The target was a DUF3108 domain-containing protein from Alphaproteobacteria.

Target sequence: MPIETRGLRVAAALPMVLLLCAARTSVTPLPQTVAPDSAAPKLRTMRTVHAGDVVMRGLVYDTEVVTLEAPLSLSIAKFSQDIEAGTKLDPVLVPKKTTKLTGTDGRIYCGEDQRTRSKFMDAMLGDWFSKYESVVRFCFVDTDGDRKLDHAFLAGAKDKADQGAIEIPPTPYASRMLQPDPEGAALELRVSKLLERPEGDKLELKLFLSESGKEVPFDYLMTVEGGKARETRPRFVTDPKKVPYPAYFNDVMGGEVEVSRVDAKAGEADVAVLRPFRLQLFKPVSIRYTYVFIYY

Starting minibinder sequence: MKVIGNMEILYGSLTEDELEKVLEVINKVFKEYLETKEEPEMQRAFLNGFEFLVFPKVESVSPDGDVITFKYNVIRPRDL

Predicted starting complex, target first:
Amino acid sequence: MPIETRGLRVAAALPMVLLLCAARTSVTPLPQTVAPDSAAPKLRTMRTVHAGDVVMRGLVYDTEVVTLEAPLSLSIAKFSQDIEAGTKLDPVLVPKKTTKLTGTDGRIYCGEDQRTRSKFMDAMLGDWFSKYESVVRFCFVDTDGDRKLDHAFLAGAKDKADQGAIEIPPTPYASRMLQPDPEGAALELRVSKLLERPEGDKLELKLFLSESGKEVPFDYLMTVEGGKARETRPRFVTDPKKVPYPAYFNDVMGGEVEVSRVDAKAGEADVAVLRPFRLQLFKPVSIRYTYVFIYY
Amino acid sequence: MKVIGNMEILYGSLTEDELEKVLEVINKVFKEYLETKEEPEMQRAFLNGFEFLVFPKVESVSPDGDVITFKYNVIRPRDL
Repeated sequence: MPIETRGLRVAAALPMVLLLCAARTSVTPLPQTVAPDSAAPKLRTMRTVHAGDVVMRGLVYDTEVVTLEAPLSLSIAKFSQDIEAGTKLDPVLVPKKTTKLTGTDGRIYCGEDQRTRSKFMDAMLGDWFSKYESVVRFCFVDTDGDRKLDHAFLAGAKDKADQGAIEIPPTPYASRMLQPDPEGAALELRVSKLLERPEGDKLELKLFLSESGKEVPFDYLMTVEGGKARETRPRFVTDPKKVPYPAYFNDVMGGEVEVSRVDAKAGEADVAVLRPFRLQLFKPVSIRYTYVFIYY
Repeated sequence: MKVIGNMEILYGSLTEDELEKVLEVINKVFKEYLETKEEPEMQRAFLNGFEFLVFPKVESVSPDGDVITFKYNVIRPRDL
């Protein structure tokens, strides 16, 4: 019964998460930013590319860095935290319910997650929920814009009595919006494959995120087959002779790529970047999910 | 018959609200795969006005079919 594992798995997972969320204020950390690389290839210039070549490049960086300039100690409910000067706080997105709680549209900065571990019935759900426990974190607000944190609350607190903001001693902090770092993390659209096909030559492109010597490929697969571009996994073009070049990828994270030739036998394609990656928030996640079927 | 699932985050992180939405997508993809046995397609999802692009892939199927592993690459693009 893998699709309807007693229905309980899906219902229990969803209601449990919903029950936790209904009792507390969630926050979402501000994602990284993707910005176009100013050193990227000249726009609207045709280039011949080969497998492994970078078609389009963006720089990935933290949007804002916030650090305390004085130590901060506090307790709310059964939780306490001592934070030293120089400690980095996480900027978070401001949902409407958080604004109601704090009385301000001001930015909110949070300390480290304080995790609680839930146990689950191994026979039904296994251990997969134990990796993603509910979190509680102290969050801080500068309500009057004077560069001092003056209120705090517990994001994720269950009890309504613990969900209100409290005053704290005004605590100075620094906030700096970062700029792209040419030596930092990068998002790259690369030529993955060039393949001969009966319907016409095929170009495959993939996104790669590189950071600190590690690469995470995304299966954000874009193909041109017989002059027709696709943004999803490869699909065959039913009549490629009716769709002449050039072909276009019109929205690659805001960018646009023109493909004017694919010659798989020569291992070549002609491409031009019409628009670079858009300046945007970027939050990549890669998940492996394994199902094991057990018969009694 | 019993099915045991295990999720591992290889890169990045998820909030509780994001996890709930992503699990909804993962369950849909799994059900469709079992019904069709076709390579799963990209999914679009929304949470509080944020768009997620979810790229599922069948990573492996054991020879006896008793262990199936999927990989999900998730991207949340949003204008500043």

All structures and binding outcomes were computed, and none came from measurement.

The first design changed binder Asn6 to Ala, Glu20 to Ala and Ile75 to Leu. Asn6 had paired backbones with target Thr290, Glu20 had touched target Leu18, and Ile75 had nestled against target Phe218, Met253 and Phe282. Carrying these edits, the modelled complex appeared about as stable as that of the starting design, which remained the incumbent. The pose shifted, Ala20 lost steady contact, and Leu75 kept only target Phe218. Ala6 preserved the pairing, which used no side-chain atoms.

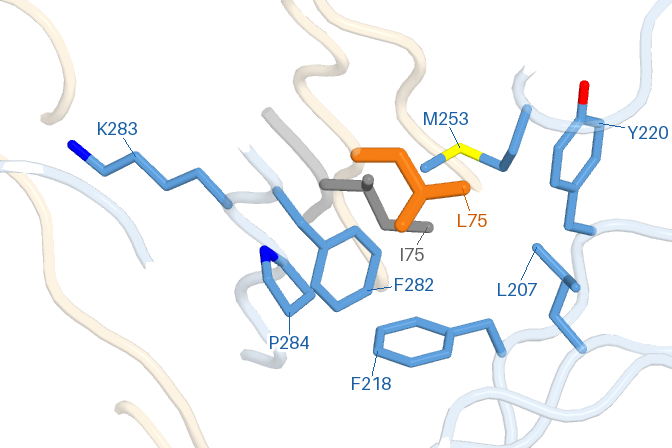
Ile75 to Leu near target Phe218, Met253 and Phe282, with the old side chain gray, the new one orange and target residues blue. Each close-up shows one of several predicted models, with close polar atoms joined by dashes; the text follows the consensus of the predictions, so the two can differ.

The second design changed Tyr72 to Phe, Arg76 to Ile and Asp79 to Pro. Tyr72 had paired with target Ile287 and leaned on target Tyr289, while the other two had only grazed the target. The edits left predicted binding essentially unchanged and were set aside. Phe72 kept both contacts, suggesting that the hydroxyl was dispensable, and Ile76 paired with target Lys283.

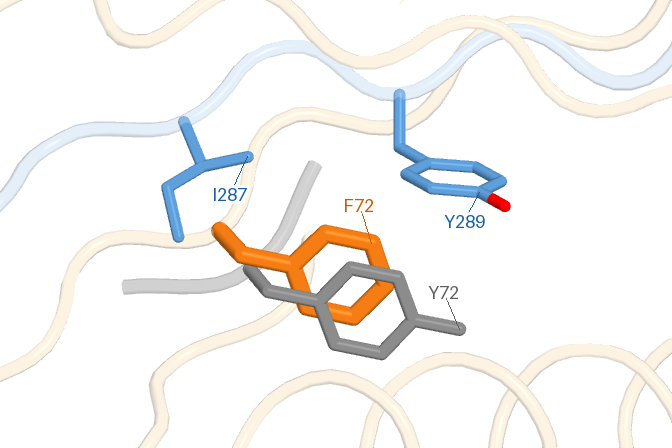
Tyr72 to Phe beside target Ile287 and Tyr289.

The third design changed Asn6 to Lys, Asn48 to Trp and Pro77 to Arg. Asn6 had paired with target Thr290, Asn48 had lacked a steady partner, and Pro77 had rested on target Met253. On this prediction, the edits would make binding stronger, and all three entered the incumbent. Arg77 kept the packing and hydrogen-bonded to target Gln280, despite the like charge of target Arg278 nearby. Binder Phe50 and Arg76 also gained contacts. Since Lys6 and Trp48 added none, Arg77 was a plausible contributor, although it was not tested alone.

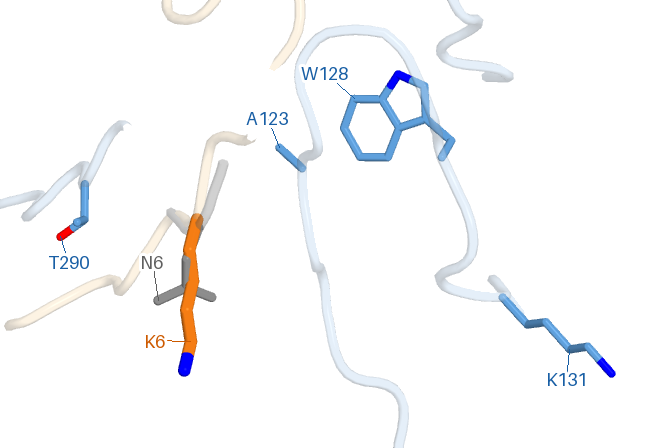
Asn6 to Lys near target Trp128, Lys131 and Thr290.

The fourth design changed Ile26 to Met, Leu34 to Thr and Glu39 to Tyr. Ile26 had lain against target Tyr289, Leu34 had brushed target Val10 and Phe293, and Glu39 had formed a salt bridge with target Arg233. With these edits, the predicted complex appeared far less stable than the incumbent's. No reliable pose emerged. Losing the charge pair or unsettling the binder's helix with a β-branched threonine might have contributed.

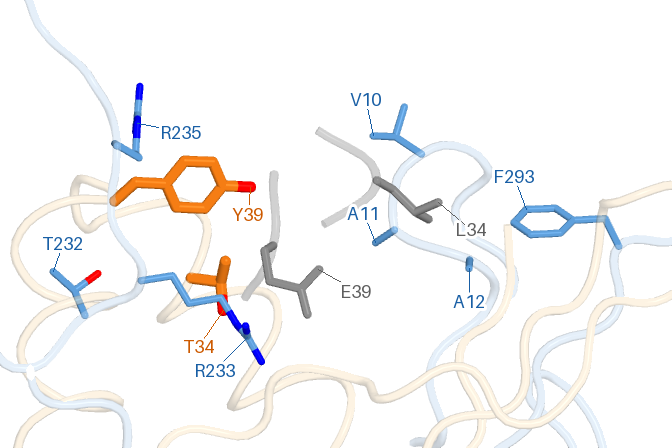
Leu34 to Thr and Glu39 to Tyr, overlaid on the incumbent's pose near target Val10, Arg233 and Phe293.

The fifth design changed Gly5 to Val, Met7 to Thr and Leu53 to Tyr. Met7 had packed against target Ile287 and Tyr289, whereas Gly5 had skimmed target Tyr289 and Thr290, and Leu53 target Met253. The edits greatly weakened predicted binding, and the binder could not be placed with confidence. Valine may have crowded the strand, and threonine offered less hydrophobic reach than methionine.

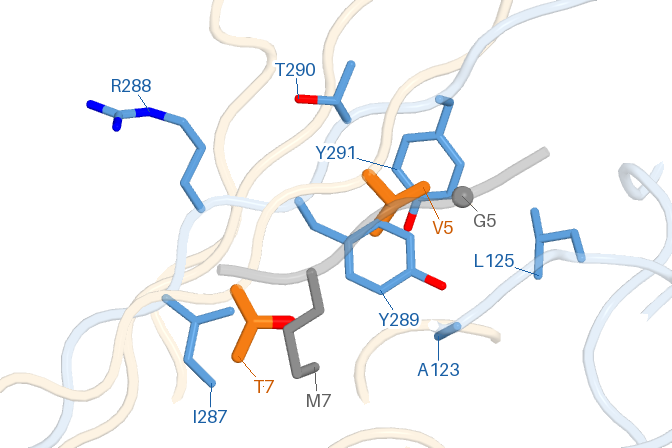
Met7 to Thr and Gly5 to Val, overlaid on the incumbent's pose near target Ile287, Tyr289 and Thr290.

The sixth design changed Glu18 to Asn, Lys71 to Glu and Asn73 to Gly. Glu18 had formed a salt bridge with target Lys283, and Lys71 had grazed target Ser286 and Ile287. Asn73 had touched target Phe218 and hydrogen-bonded to the target's Ser286 and Pro217 backbone. On this prediction, the edits would make binding much weaker. The pose was uncertain, but asparagine could not supply the lost charge, nor glycine any side-chain bonds.

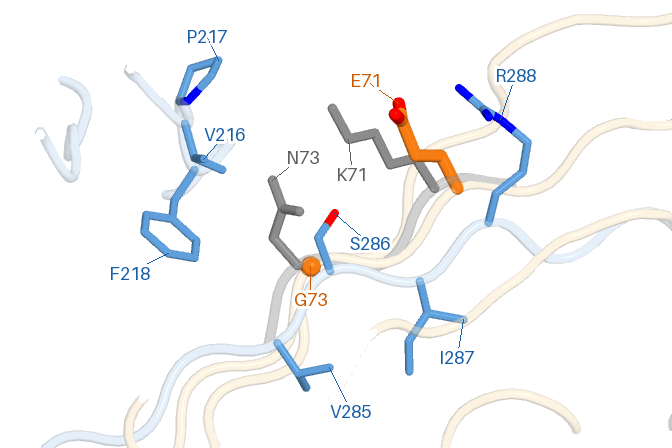
Asn73 to Gly and Lys71 to Glu, overlaid on the incumbent's pose near target Pro217, Phe218 and Ser286.

The seventh design changed Glu35 to Asp, Ile75 to Phe and Arg77 to Ala. Glu35 had made no lasting contact, Ile75 had met target Phe218, Met253 and Phe282, and Arg77 had engaged target Met253 and Gln280. Carrying these edits, the modelled complex appeared far less stable than the incumbent's. Phe75 exchanged target Phe282 for target Leu207 and Tyr220, Ala77 scarcely reached the target, and binder Arg76 lost its hydrogen bonds to target Lys283. The wider packing apparently could not offset a loosened strand end.

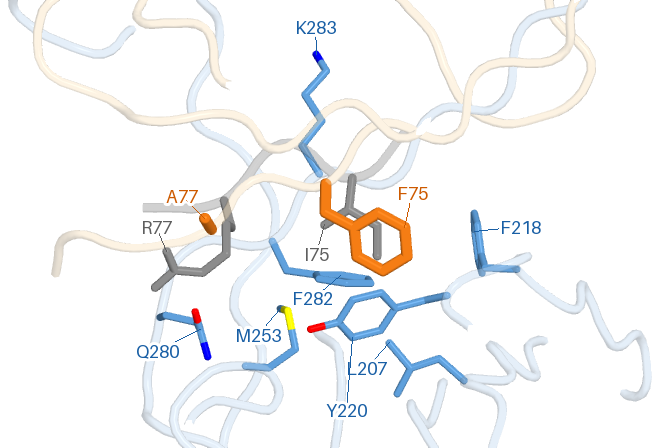
Ile75 to Phe and Arg77 to Ala among target Phe218, Tyr220, Met253 and Gln280.

The eighth design changed Thr15 to Asp, Tyr72 to Asn and Arg76 to Lys. Thr15 had touched target Thr28, and Tyr72 target Ile287 and Tyr289. Arg76 had bonded to the backbone of target Lys283 and Pro284, close to that lysine's positive charge. The edits strengthened predicted binding, and this design became the incumbent. Asp15 made only glancing contacts. Asn72 gave up the ring packing but added a hydrogen bond to the backbone of target Ile287, while Lys76 kept its backbone pairing without the close approach of like charges. Either change could have helped.

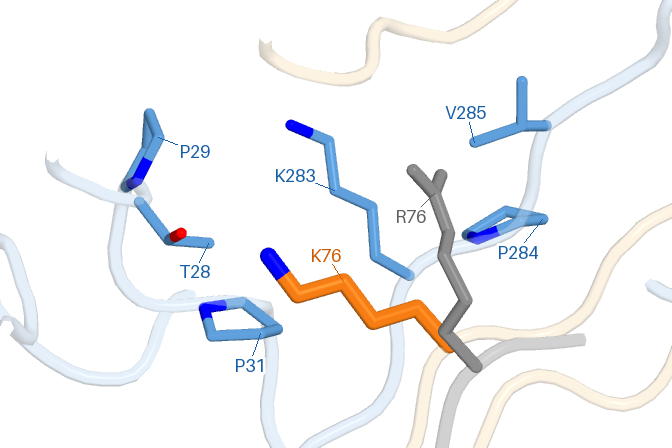
Arg76 to Lys beside target Lys283, Pro284 and Val285.

The ninth design changed Met1 to Phe, Val3 to Ile and Leu19 to Phe. Each had rested on aromatic rings: Met1 on target Phe293 and Tyr295, Val3 on target Tyr291 and Phe293, and Leu19 on target Tyr132. On this prediction, the edits would make binding far weaker. No dependable pose was found, so crowding by the bulkier side chains remained a conjecture.

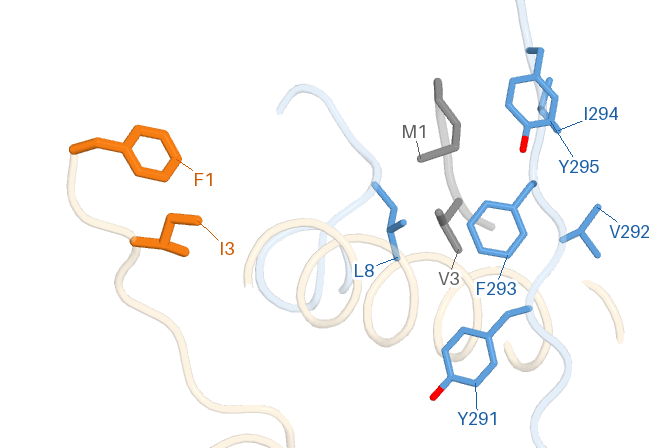
Val3 to Ile and Met1 to Phe, overlaid on the incumbent's pose near target Tyr291, Phe293 and Tyr295.

The tenth design changed Glu8 to Gln, Phe55 to Trp and Lys76 to Ile. Glu8 had held target Arg288 through backbone pairing and a salt bridge, Phe55 had covered target Asp219 and Tyr220, and Lys76 had paired with target Lys283. With these edits, the computed complex appeared much less stable than the incumbent's, and its geometry was unresolved. Because Ile76 had been tolerated in the second design, suspicion fell more on the lost charge or the larger ring.

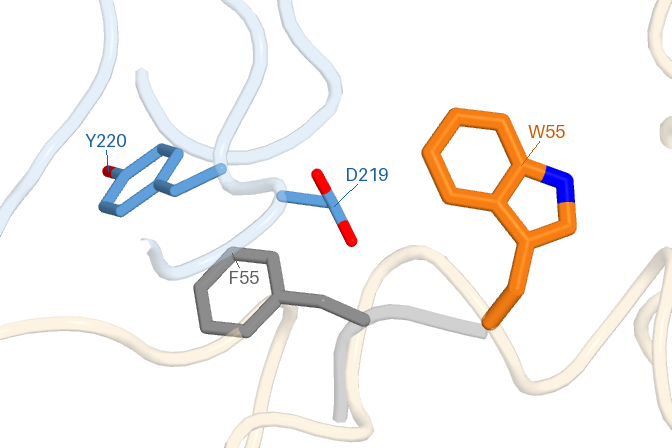
Phe55 to Trp, overlaid on the incumbent's pose beside target Asp219 and Tyr220.

The eleventh design changed Leu14 to Phe, Ile26 to Leu and Phe55 to Leu. Leu14 had sat against target Val285, Ile26 had brushed target Tyr291, and Phe55 had covered target Asp219 and Tyr220. The edits sharply weakened predicted binding and left no trustworthy pose. All three replacements were hydrophobic, which suggested that shape mattered at one or more of these sites.

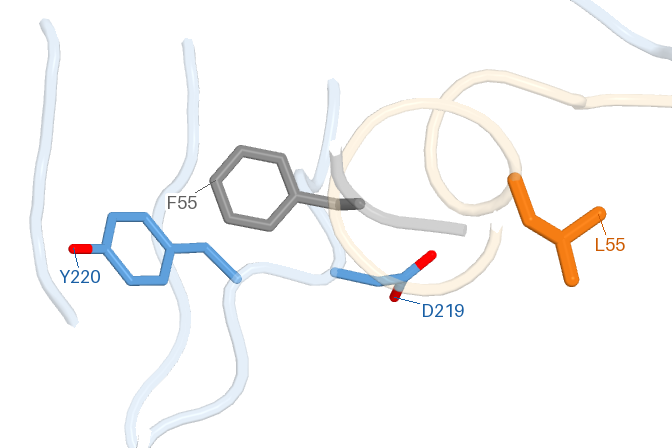
Phe55 to Leu, overlaid on the incumbent's pose beside target Asp219 and Tyr220.

The twelfth design changed Gly12 to Asn, Glu41 to Gln and Arg78 to Leu. Gly12 had skimmed target Pro284 and Val285, Glu41 had touched target Thr232, and Arg78 had paired with target Leu281. On this prediction, the edits would make binding much weaker. The pose shifted, Gln41 and Leu78 had no steady partners, and binder Met42 and Phe50 lost packing. Fraying of the strand pairing was one possible cause.

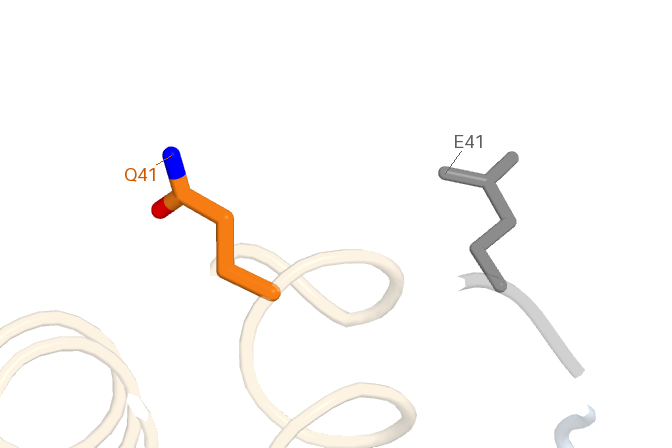
Glu41 to Gln, with the old binder overlaid on the new pose and no target residue near enough to draw.

The thirteenth design changed Trp48 to Asn, Asn73 to Asp and Val74 to Ile. Trp48 had by now settled against target Ser26 and Pro95, Asn73 had engaged target Pro217, Phe218 and Ser286, and Val74 had paired with target Val285. Carrying these edits, the modelled complex appeared about as stable as that of the incumbent, which was retained. Asn48 lost contact, while Ile74 also reached target Ile287. Asp73 bonded to the backbone of target Asp219 instead of Pro217, bringing like charges close. Gains and losses may have cancelled.

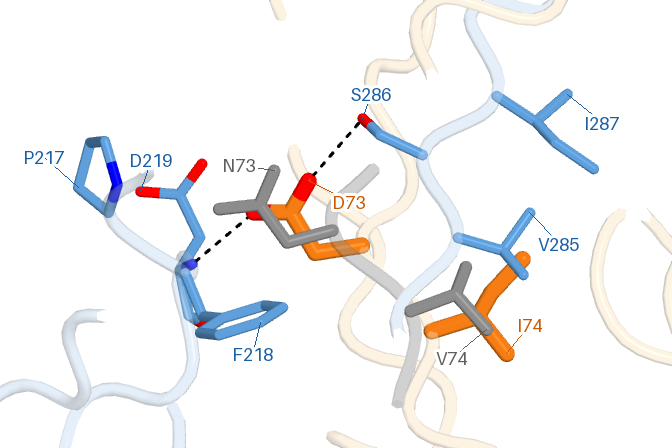
Asn73 to Asp and Val74 to Ile near target Phe218, Asp219, Val285 and Ile287.

The fourteenth design changed Leu23 to Trp, Thr69 to Tyr and Arg78 to Ile. Leu23 had leaned on target Tyr289, Thr69 had touched target Arg288 and hydrogen-bonded to target Thr290, and Arg78 had paired with target Leu281. The edits greatly weakened predicted binding. No credible pose showed why, although the large rings may not have fitted.

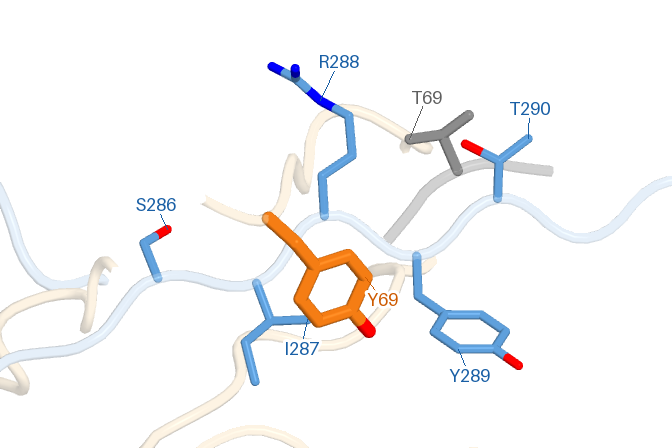
Thr69 to Tyr, overlaid on the incumbent's pose near target Arg288 and Thr290.

The fifteenth design changed Met1 to Leu, Gly5 to Ala and Glu8 to Leu. Met1 had rested on target Phe293 and Tyr295, Gly5 had grazed target Tyr289 and Thr290, and Glu8 had countered the charge of target Arg288. On this prediction, the edits would make binding far weaker. The binder's placement was uncertain, but leucine could not form the salt bridge, and even a methyl group might have crowded position 5.

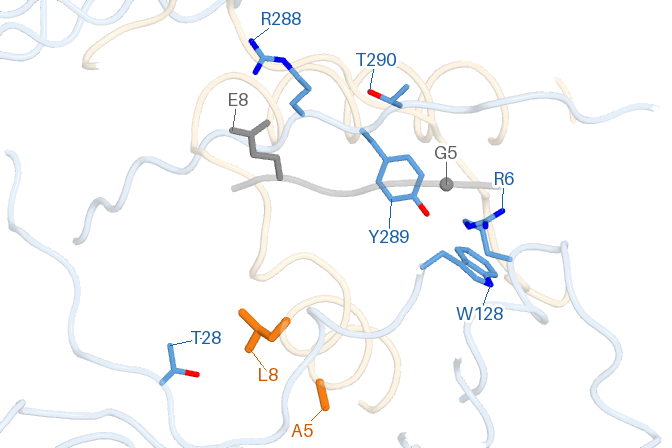
Glu8 to Leu and Gly5 to Ala, overlaid on the incumbent's pose near target Arg288, Tyr289 and Thr290.

The best design overall was therefore the eighth, which carried Asn6 to Lys, Thr15 to Asp, Asn48 to Trp, Tyr72 to Asn, Arg76 to Lys and Pro77 to Arg. Its interface was confidently modelled, and its predicted binding was far better than that of the starting design.

Final sequence: MKVIGKMEILYGSLDEDELEKVLEVINKVFKEYLETKEEPEMQRAFLWGFEFLVFPKVESVSPDGDVITFKNNVIKRRDL

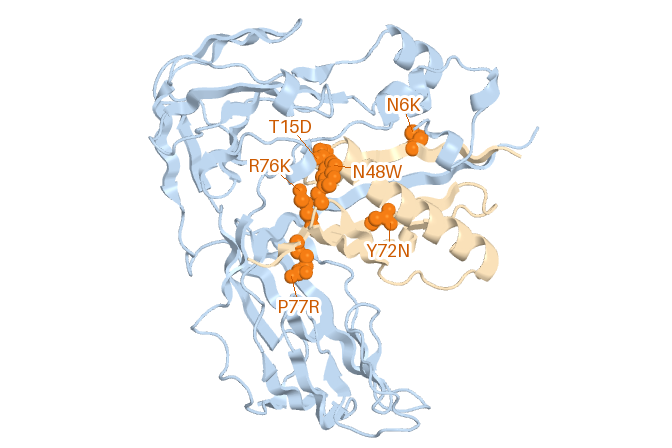
The final complex, with the target pale blue, the binder pale orange and side chains that differ from the start as orange spheres.

The predictions favored a binder that clasped target residues 279 to 294 by backbone pairing from two strands, at binder positions 2 to 11 and roughly 66 to 80. Hydrophobic side chains supported this clasp: binder Met1, Val3, Met7, Leu23 and Phe30 covered target Ile287, Tyr289, Tyr291, Phe293 and Tyr295. An aliphatic residue at binder position 75 suited target Phe218, and binder Phe55 suited target Tyr220. Among polar residues, the favored binder placed Glu8 and Glu59 by target Arg288, Thr69 by target Thr290, Asn72 by the target backbone, Asn or Asp at 73 by target Ser286, and Lys76 and Arg77 by target Lys283 and Gln280. Binder positions 6, 48 and 72 accepted varied chemistry.

The predictions disfavored designs that enlarged binder Gly5, neutralized Glu8, replaced Met1, Ile26 or Phe55, stripped the side chain at 73 or 77, made position 78 aliphatic, or put aromatic rings at 14, 19, 23, 69 or 75. Because edits always came in groups, these cautions applied to combinations, and none was established for a single residue.